# Side-chain changes in a minibinder against an Activator of Hsp90 ATPase 1 family protein

The target is an Activator of Hsp90 ATPase 1 family protein, possibly one domain of it.

Target sequence: MLANLKKGEHGYIARFERYEEHSVEKVWSMLTENDKLATWFSELRIDELRKGGIIKFDMQDGTFEEFTITDFKLNSVLEFTWDKDLVRFELYPEQDGCLLVLIEKIETITDHTPRDLAGWHVCLEVIQALLDGRKIDSREEEWEQWYEKYVVAVKEVLV

Starting binder: MLEQIARIIARVLRVMNSPFFRIVLRRLEEYVFEFLDEKDADDELKEEIERYFELAENGDGDDAVEILRHLLWRVLRFDDEDEEEEEEE

Here is the predicted structure of the unmutated complex.
């Protein structure tokens, strides 16, 4: 399902929702345990899982980009800096699973915003497939299909 | 520095369909302009390179690949021309 994109108080909000047929704890481990994180994005590593902690992105040139955890609540909330934006995961227990919410708080929409939104969209598809024990046949093909839709969605929010 | 630029371009190509694309592209831009400044590149070339980065940000996967190849080729050509000038002096 396409993210809901709208103007917020200090920029724009993109909201993704995914129902997971898995416990909150299992979904949380996909986001926060380094060996699980590596299965959907191998460059990321959490140094310290707490508010004020650091998530590292391996630039593979001997350096790391660092993202600061700005909000944290065990099994519920993980928010961190993302360049000039914020990325926020929220988990809500459901009777038969978990609602995973991804919120991107976008300071300014730019020409690369549709690319970023498509990237997060496909990350959520990969996370769900891994939780379900499935493989995605082609991440690249999935991304291209959703990218075209996010180009339209971004144009529509710009008035 | 050319080796670092080539490695980072390969990295950009690997993350083109992820939310991390712009972060890696920004690092590439920093390296390329550091290189151009070190070699005293003129403003016309710097403006040309800026346009390549703008096009790469706006392209789909196939377009961005071609744009980044052209960018690398342009930087390599500049470096070859700069070395020829140094040897003549």
């Amino acid at each position: 399902m396409l993210a809901n994109l709208k103007k917020g108080e200090h920029g724009y909000i993109a909201r993704f929702e995914r129902y997971e047929e898995h416990s909150v704890e299992k979904v949380w481990s996909m986001l926060t345990e380094n060996d699980k994180l590596a299965t959907w994005f191998s460059e990321l590593r959490i140094d310290e899982l707490r508010k004020g902690g650091i998530i590292k992105f391996d630039m593979q040139d001997g350096t790391f980009e660092e993202f600061t955890i700005t909000d944290f609540k065990l099994n519920s909330v993980l928010e961190f800096t993302w360049d000039k934006d914020l990325v926020r995961f929220e988990l809500y227990p459901e009777q038969d699973g978990c609602l995973l919410v991804l919120i991107e708080k976008i300071e300014t929409i730019t020409d690369h915003t549709p690319r970023d939104l498509a990237g997060w969209h496909v990350c959520l598809e990969v996370i769900q497939a891994l939780l379900d024990g499935r493989k995605i046949d082609s991440r690249e093909e999935e991304w291209e299909q959703w990218y075209e839709k996010y180009v339209v969605a971004v144009k529509e929010v710009l008035v | 520095m050319l080796e670092q630029i080539a490695r980072i371009i390969a990295r950009v190509l690997r993350v083109m369909n992820s939310p991390f694309f712009r972060i890696v592209l920004r690092r590439l831009e920093e390296y390329v302009f550091e290189f151009l400044d070190e070699k005293d590149a003129d403003d016309e070339l710097k403006e040309e390179i800026e346009r390549y980065f703008e096009l790469a940000e706006n392209g789909d996967g196939d377009d961005a690949v071609e744009i980044l190849r052209h960018l690398l080729w342009r930087v390599l050509r500049f470096d070859d021309e700069d070395e020829e000038e140094e040897e003549e002096e």

Every structure and effect described here rests on a computed prediction of the interface, not on measurement.

1. What does lysine in place of the binder's Ala64 do? Result: Predicted affinity decreases, and the starting design remains the baseline. Ala64, in helix 4, only grazes target Arg115. Lysine may bring unwelcome bulk and positive charge beside that arginine, but the variant cannot be placed reliably on the target, so its contacts are unknown.

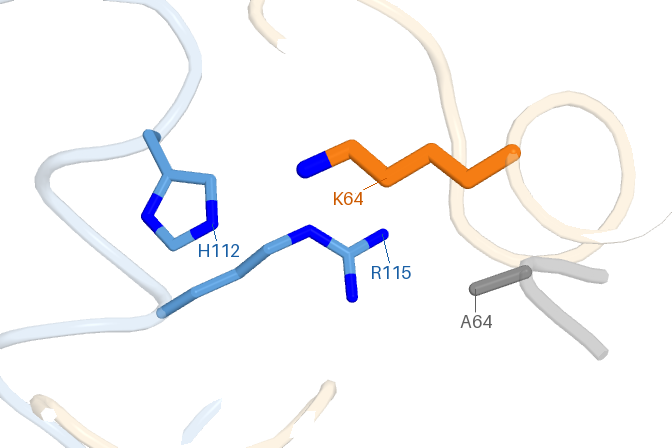
Lysine in place of Ala64, with the old side chain gray, the new one orange, and target His112 and Arg115 blue. The close-ups each come from a single predicted structure, whose polar contacts are dashed; a bond that most other predictions lack is treated as absent in the text.

2. How does tyrosine in place of the binder's Arg22 fare? Result: Predicted affinity is about the same, and the baseline stays. Arg22, in helix 2, forms salt bridges with target Asp83, Asp85 and Asp116 and rests against target His112. Tyrosine keeps only the His112 contact, suggesting that the salt bridges bring little net benefit.

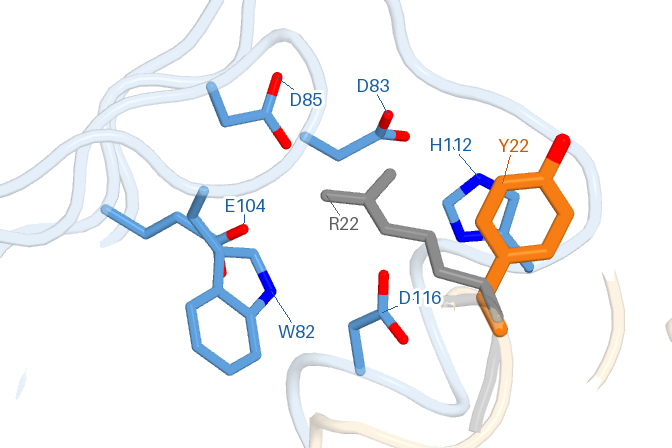
Tyrosine in place of Arg22, with target Asp83, Asp85, His112 and Asp116.

3. What follows from aspartate in place of the binder's Arg26? Result: The change is computed to be neutral and is not kept. In helix 2, Arg26 pairs with target Asp83, whereas aspartate finds no lasting partner. Binder Arg22 also loses its salt bridge to target Asp85, so both pairings appear dispensable.

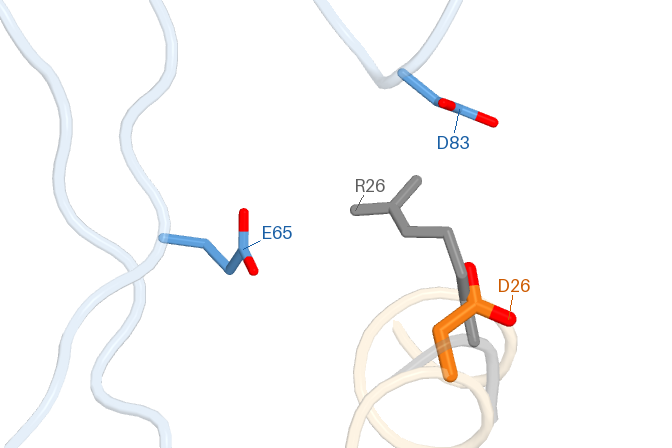
Aspartate in place of Arg26, with target Glu65 and Asp83.

4. What happens with alanine in place of the binder's Phe20? Result: Predicted affinity increases greatly, and this variant becomes the baseline. Phe20, in helix 2, lies against target Phe41, Leu44, Phe57, Phe67 and Trp82. Alanine reaches only Phe41 and Phe57, while binder Ile23 trades contact with target Glu65 for Phe57. An aromatic ring would seem to suit this hydrophobic patch, but it may be too large to let the helix settle.

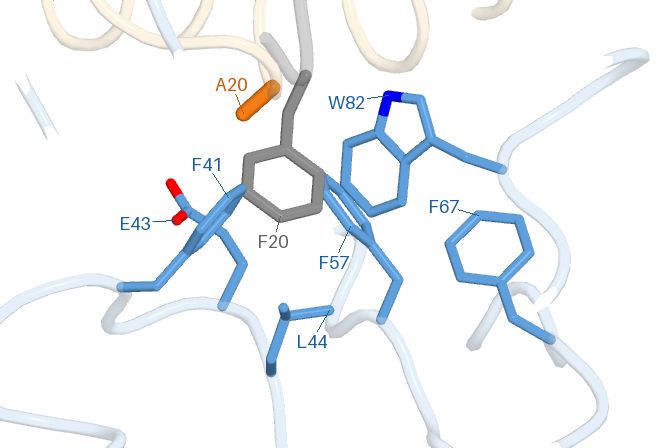
Alanine in place of Phe20, with target Phe41, Leu44, Phe57, Phe67 and Trp82.

5. What is the effect of tyrosine in place of the binder's Ala20? Result: The change is computed to be strongly unfavorable, so alanine stays. Ala20 fits against target Phe41 and Phe57, but the tyrosine variant has no dependable bound arrangement to inspect. Crowding by a large ring is a plausible cause, as with phenylalanine.

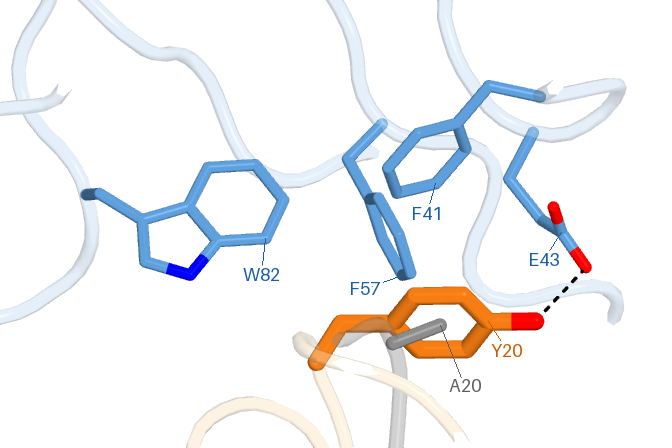
Tyrosine in place of Ala20, with target Phe41, Glu43, Phe57 and Trp82.

6. How does the binder respond to glutamate in place of Phe21 together with asparagine in place of Gly61? Result: Predicted affinity decreases, and neither change is kept. In helix 2, the packing of Phe21 against target Arg115 gives way to a salt bridge. In helix 4, Gly61 brushes target Trp143 and Glu144, while asparagine holds no steady contact. Binder Arg22 also loses its bridge to target Asp83. The cost could come from losing the ring, the glycine or both.

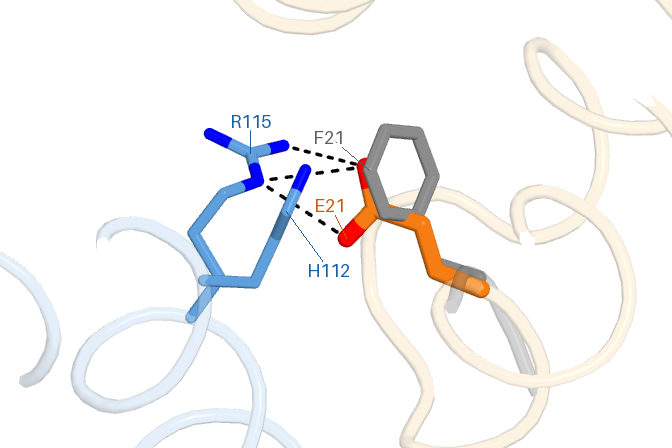
Glutamate in place of Phe21, with target His112 and Arg115.

7. What comes of histidine in place of the binder's Arg11? Result: Predicted affinity increases, and His11 joins the baseline. From helix 1, both side chains lie against target Met59 and Gln60 and hydrogen-bond to the Met59 backbone. Histidine adds packing and a hydrogen bond with target Glu43, so its compact polar ring probably fits better between these loops.

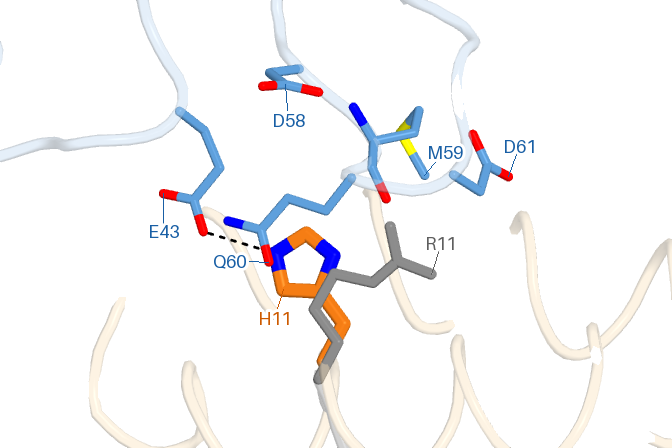
Histidine in place of Arg11, with target Glu43, Met59 and Gln60.

8. What does arginine in place of the binder's Asn58 do? Result: Predicted affinity is essentially unchanged, and asparagine stays. This loop position already touches target Asp111. Arginine adds a salt bridge there and a backbone hydrogen bond with target Tyr147. The cost of ordering a long side chain and stripping away its water may cancel the gain.

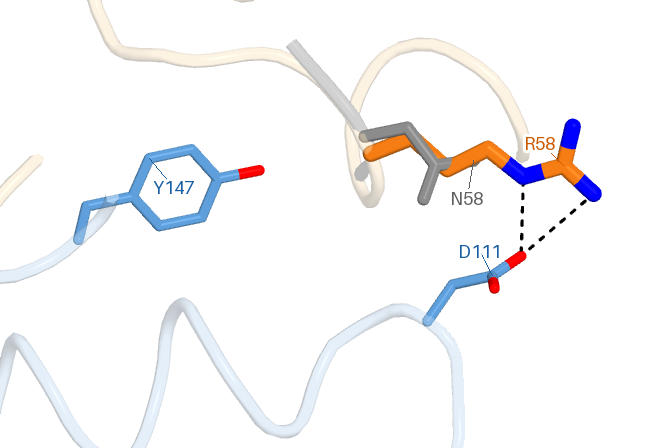
Arginine in place of Asn58, with target Asp111 and Tyr147.

9. How does the binder fare with glutamate in place of Met16 and tryptophan in place of Arg22? Result: The pair is computed to be neutral, leaving the baseline as it is. Loop position 16 keeps its backbone hydrogen bond to target Arg115. Trp22 gives up salt bridges to target Asp83, Asp85, Glu104 and Asp116, but packs and hydrogen-bonds with target Asp83 and His112. Unless the changes offset each other, position 22 again seems not to need a charge.

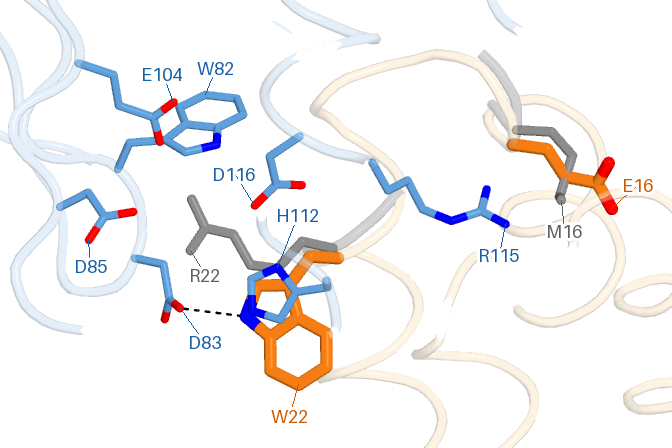
Tryptophan in place of Arg22 and glutamate in place of Met16, with target Asp83, His112, Arg115 and Asp116.

10. What happens when the binder has tyrosine in place of His11 and tyrosine in place of Ala20? Result: Predicted affinity decreases sharply, and both changes are dropped. Tyr11 keeps the hydrogen bond to target Glu43 but loses the one to the target's Met59 backbone. Tyr20 adds contacts with target Glu43 and Trp82, while binder Pro19 exchanges its packing against Trp82 for a backbone hydrogen bond. Variant 5 makes Tyr20 the likely cause, though Tyr11 may contribute.

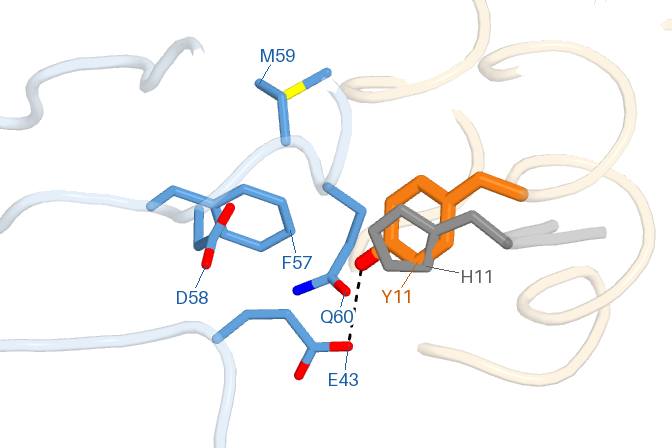
Tyrosine in place of His11, with target Glu43, Met59 and Gln60.

11. What follows from valine in place of Met16 and alanine in place of Glu57 in the binder? Result: The pair is computed to be favorable, and both changes enter the baseline. Val16 preserves the backbone hydrogen bond to target Arg115. In helix 3, Glu57 hydrogen-bonds to target His112 but sits near the negative charge of target Asp111, whereas alanine simply rests against His112. Binder Gly59 also gains a backbone hydrogen bond with target Tyr147. Relief of repulsion is a reasonable explanation, although neither change is tested alone.

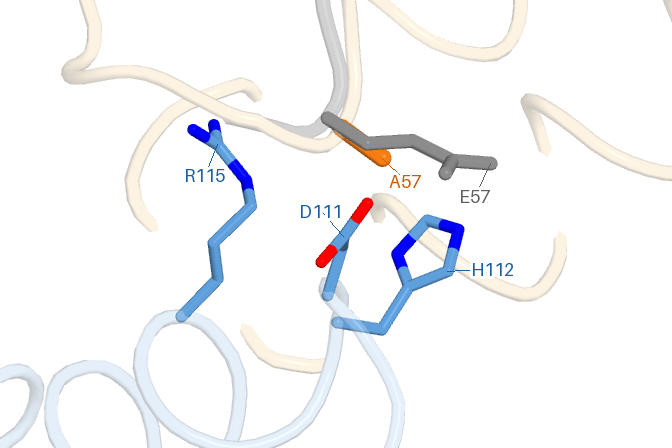
Alanine in place of Glu57, with target Asp111, His112 and Arg115.

12. What is the effect of asparagine in place of the binder's Asp82? Result: Predicted affinity holds about level, and the change is not kept. Neither residue makes lasting contact with the target from this part of helix 4, which probably explains why removing the charge matters little.

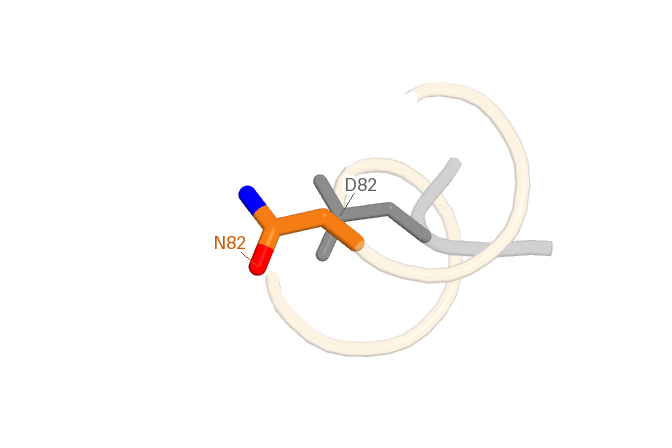
Asparagine in place of Asp82, with no target residue near enough to draw.

13. How does isoleucine in place of the binder's Arg26 fare? Result: There is no clear shift in predicted affinity, so arginine stays. The salt bridge to target Asp83 becomes simple packing, and binder Tyr31 loses its hydrogen bond to target Asp61. As in variant 3, the positive charge here seems optional.

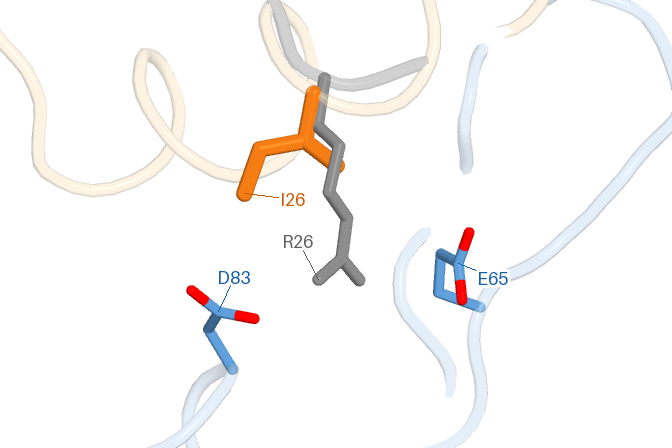
Isoleucine in place of Arg26, with target Glu65 and Asp83.

14. What comes of leucine in place of the binder's Gly61? Result: The change is computed to be unfavorable, and the baseline keeps glycine. Gly61 makes a backbone hydrogen bond with target Glu144, while leucine has no stable contact. Binder Gly59 also loses its bond with target Tyr147. Glycine may allow a close approach that larger residues prevent, which would also fit asparagine in variant 6.

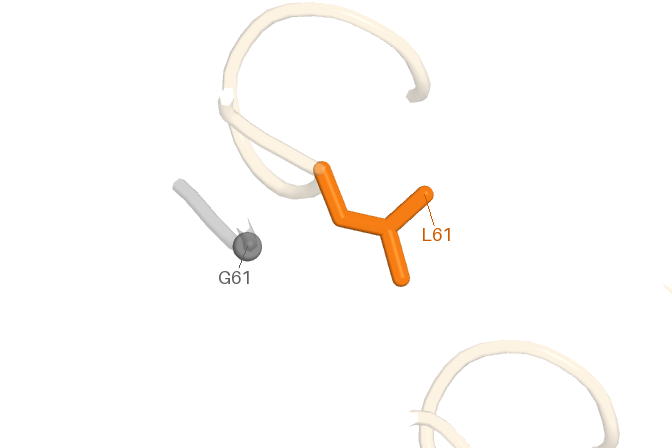
Leucine in place of Gly61, with the old binder overlaid on the new pose and no target residue near enough to draw.

15. How does the binder respond to methionine in place of Ala20 and valine in place of Phe21? Result: Predicted affinity decreases greatly, and neither change is kept. Met20 extends to target Glu43 and Trp82, while binder His11 and Pro19 lose their respective packing against those residues. Val21 still touches target Arg115 but, unlike phenylalanine, misses target His112. Crowding at position 20 would match the earlier variants, but its share cannot be separated from the loss of Phe21.

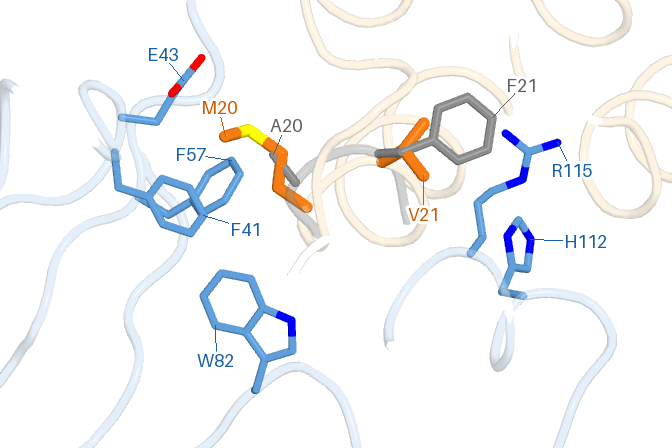
Methionine in place of Ala20 and valine in place of Phe21, with target Phe41, Glu43, Phe57, Trp82, His112 and Arg115.

The best design overall is variant 11, which carries His11, Val16, Ala20 and Ala57. Its modelled interface is confident, and its predicted affinity is far above that of the starting binder.

Final binder: MLEQIARIIAHVLRVVNSPAFRIVLRRLEEYVFEFLDEKDADDELKEEIERYFELAANGDGDDAVEILRHLLWRVLRFDDEDEEEEEEE

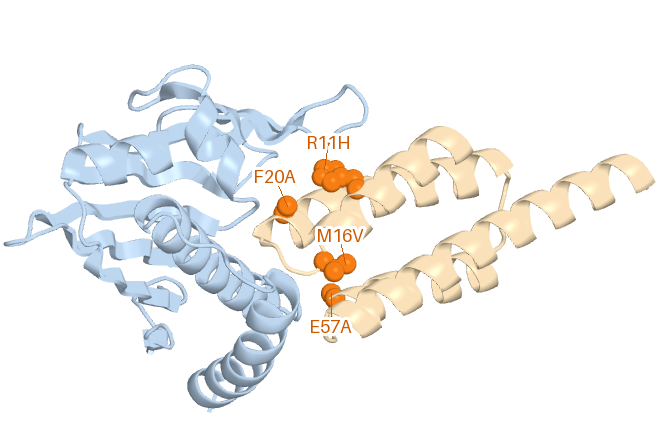
The whole final complex, with the target pale blue, the binder pale orange and the side chains that differ from the start as orange spheres.

The predictions favor a binder whose helix 2 lays Pro19, Ala20, Ile23 and Val24 against the hydrophobic patch around target Phe41, Phe57 and Trp82. The clearest preference is for a small side chain at binder position 20, where designs with phenylalanine, tyrosine or methionine all fare much worse. Histidine is favored over arginine at binder position 11, where it links target Glu43 and Met59.

Elsewhere, the predictions favor keeping binder Gly61 and avoiding lysine at position 64. On the weaker evidence of paired changes, they also favor keeping binder Phe21 and placing a small, uncharged residue at position 57, near target Asp111. Binder position 16 bonds through its backbone with every side chain tried. Salt bridges added or removed at binder positions 22, 26 and 58 leave predicted affinity about the same, so this target appears to reward a close, uncrowded fit more than extra charge pairs.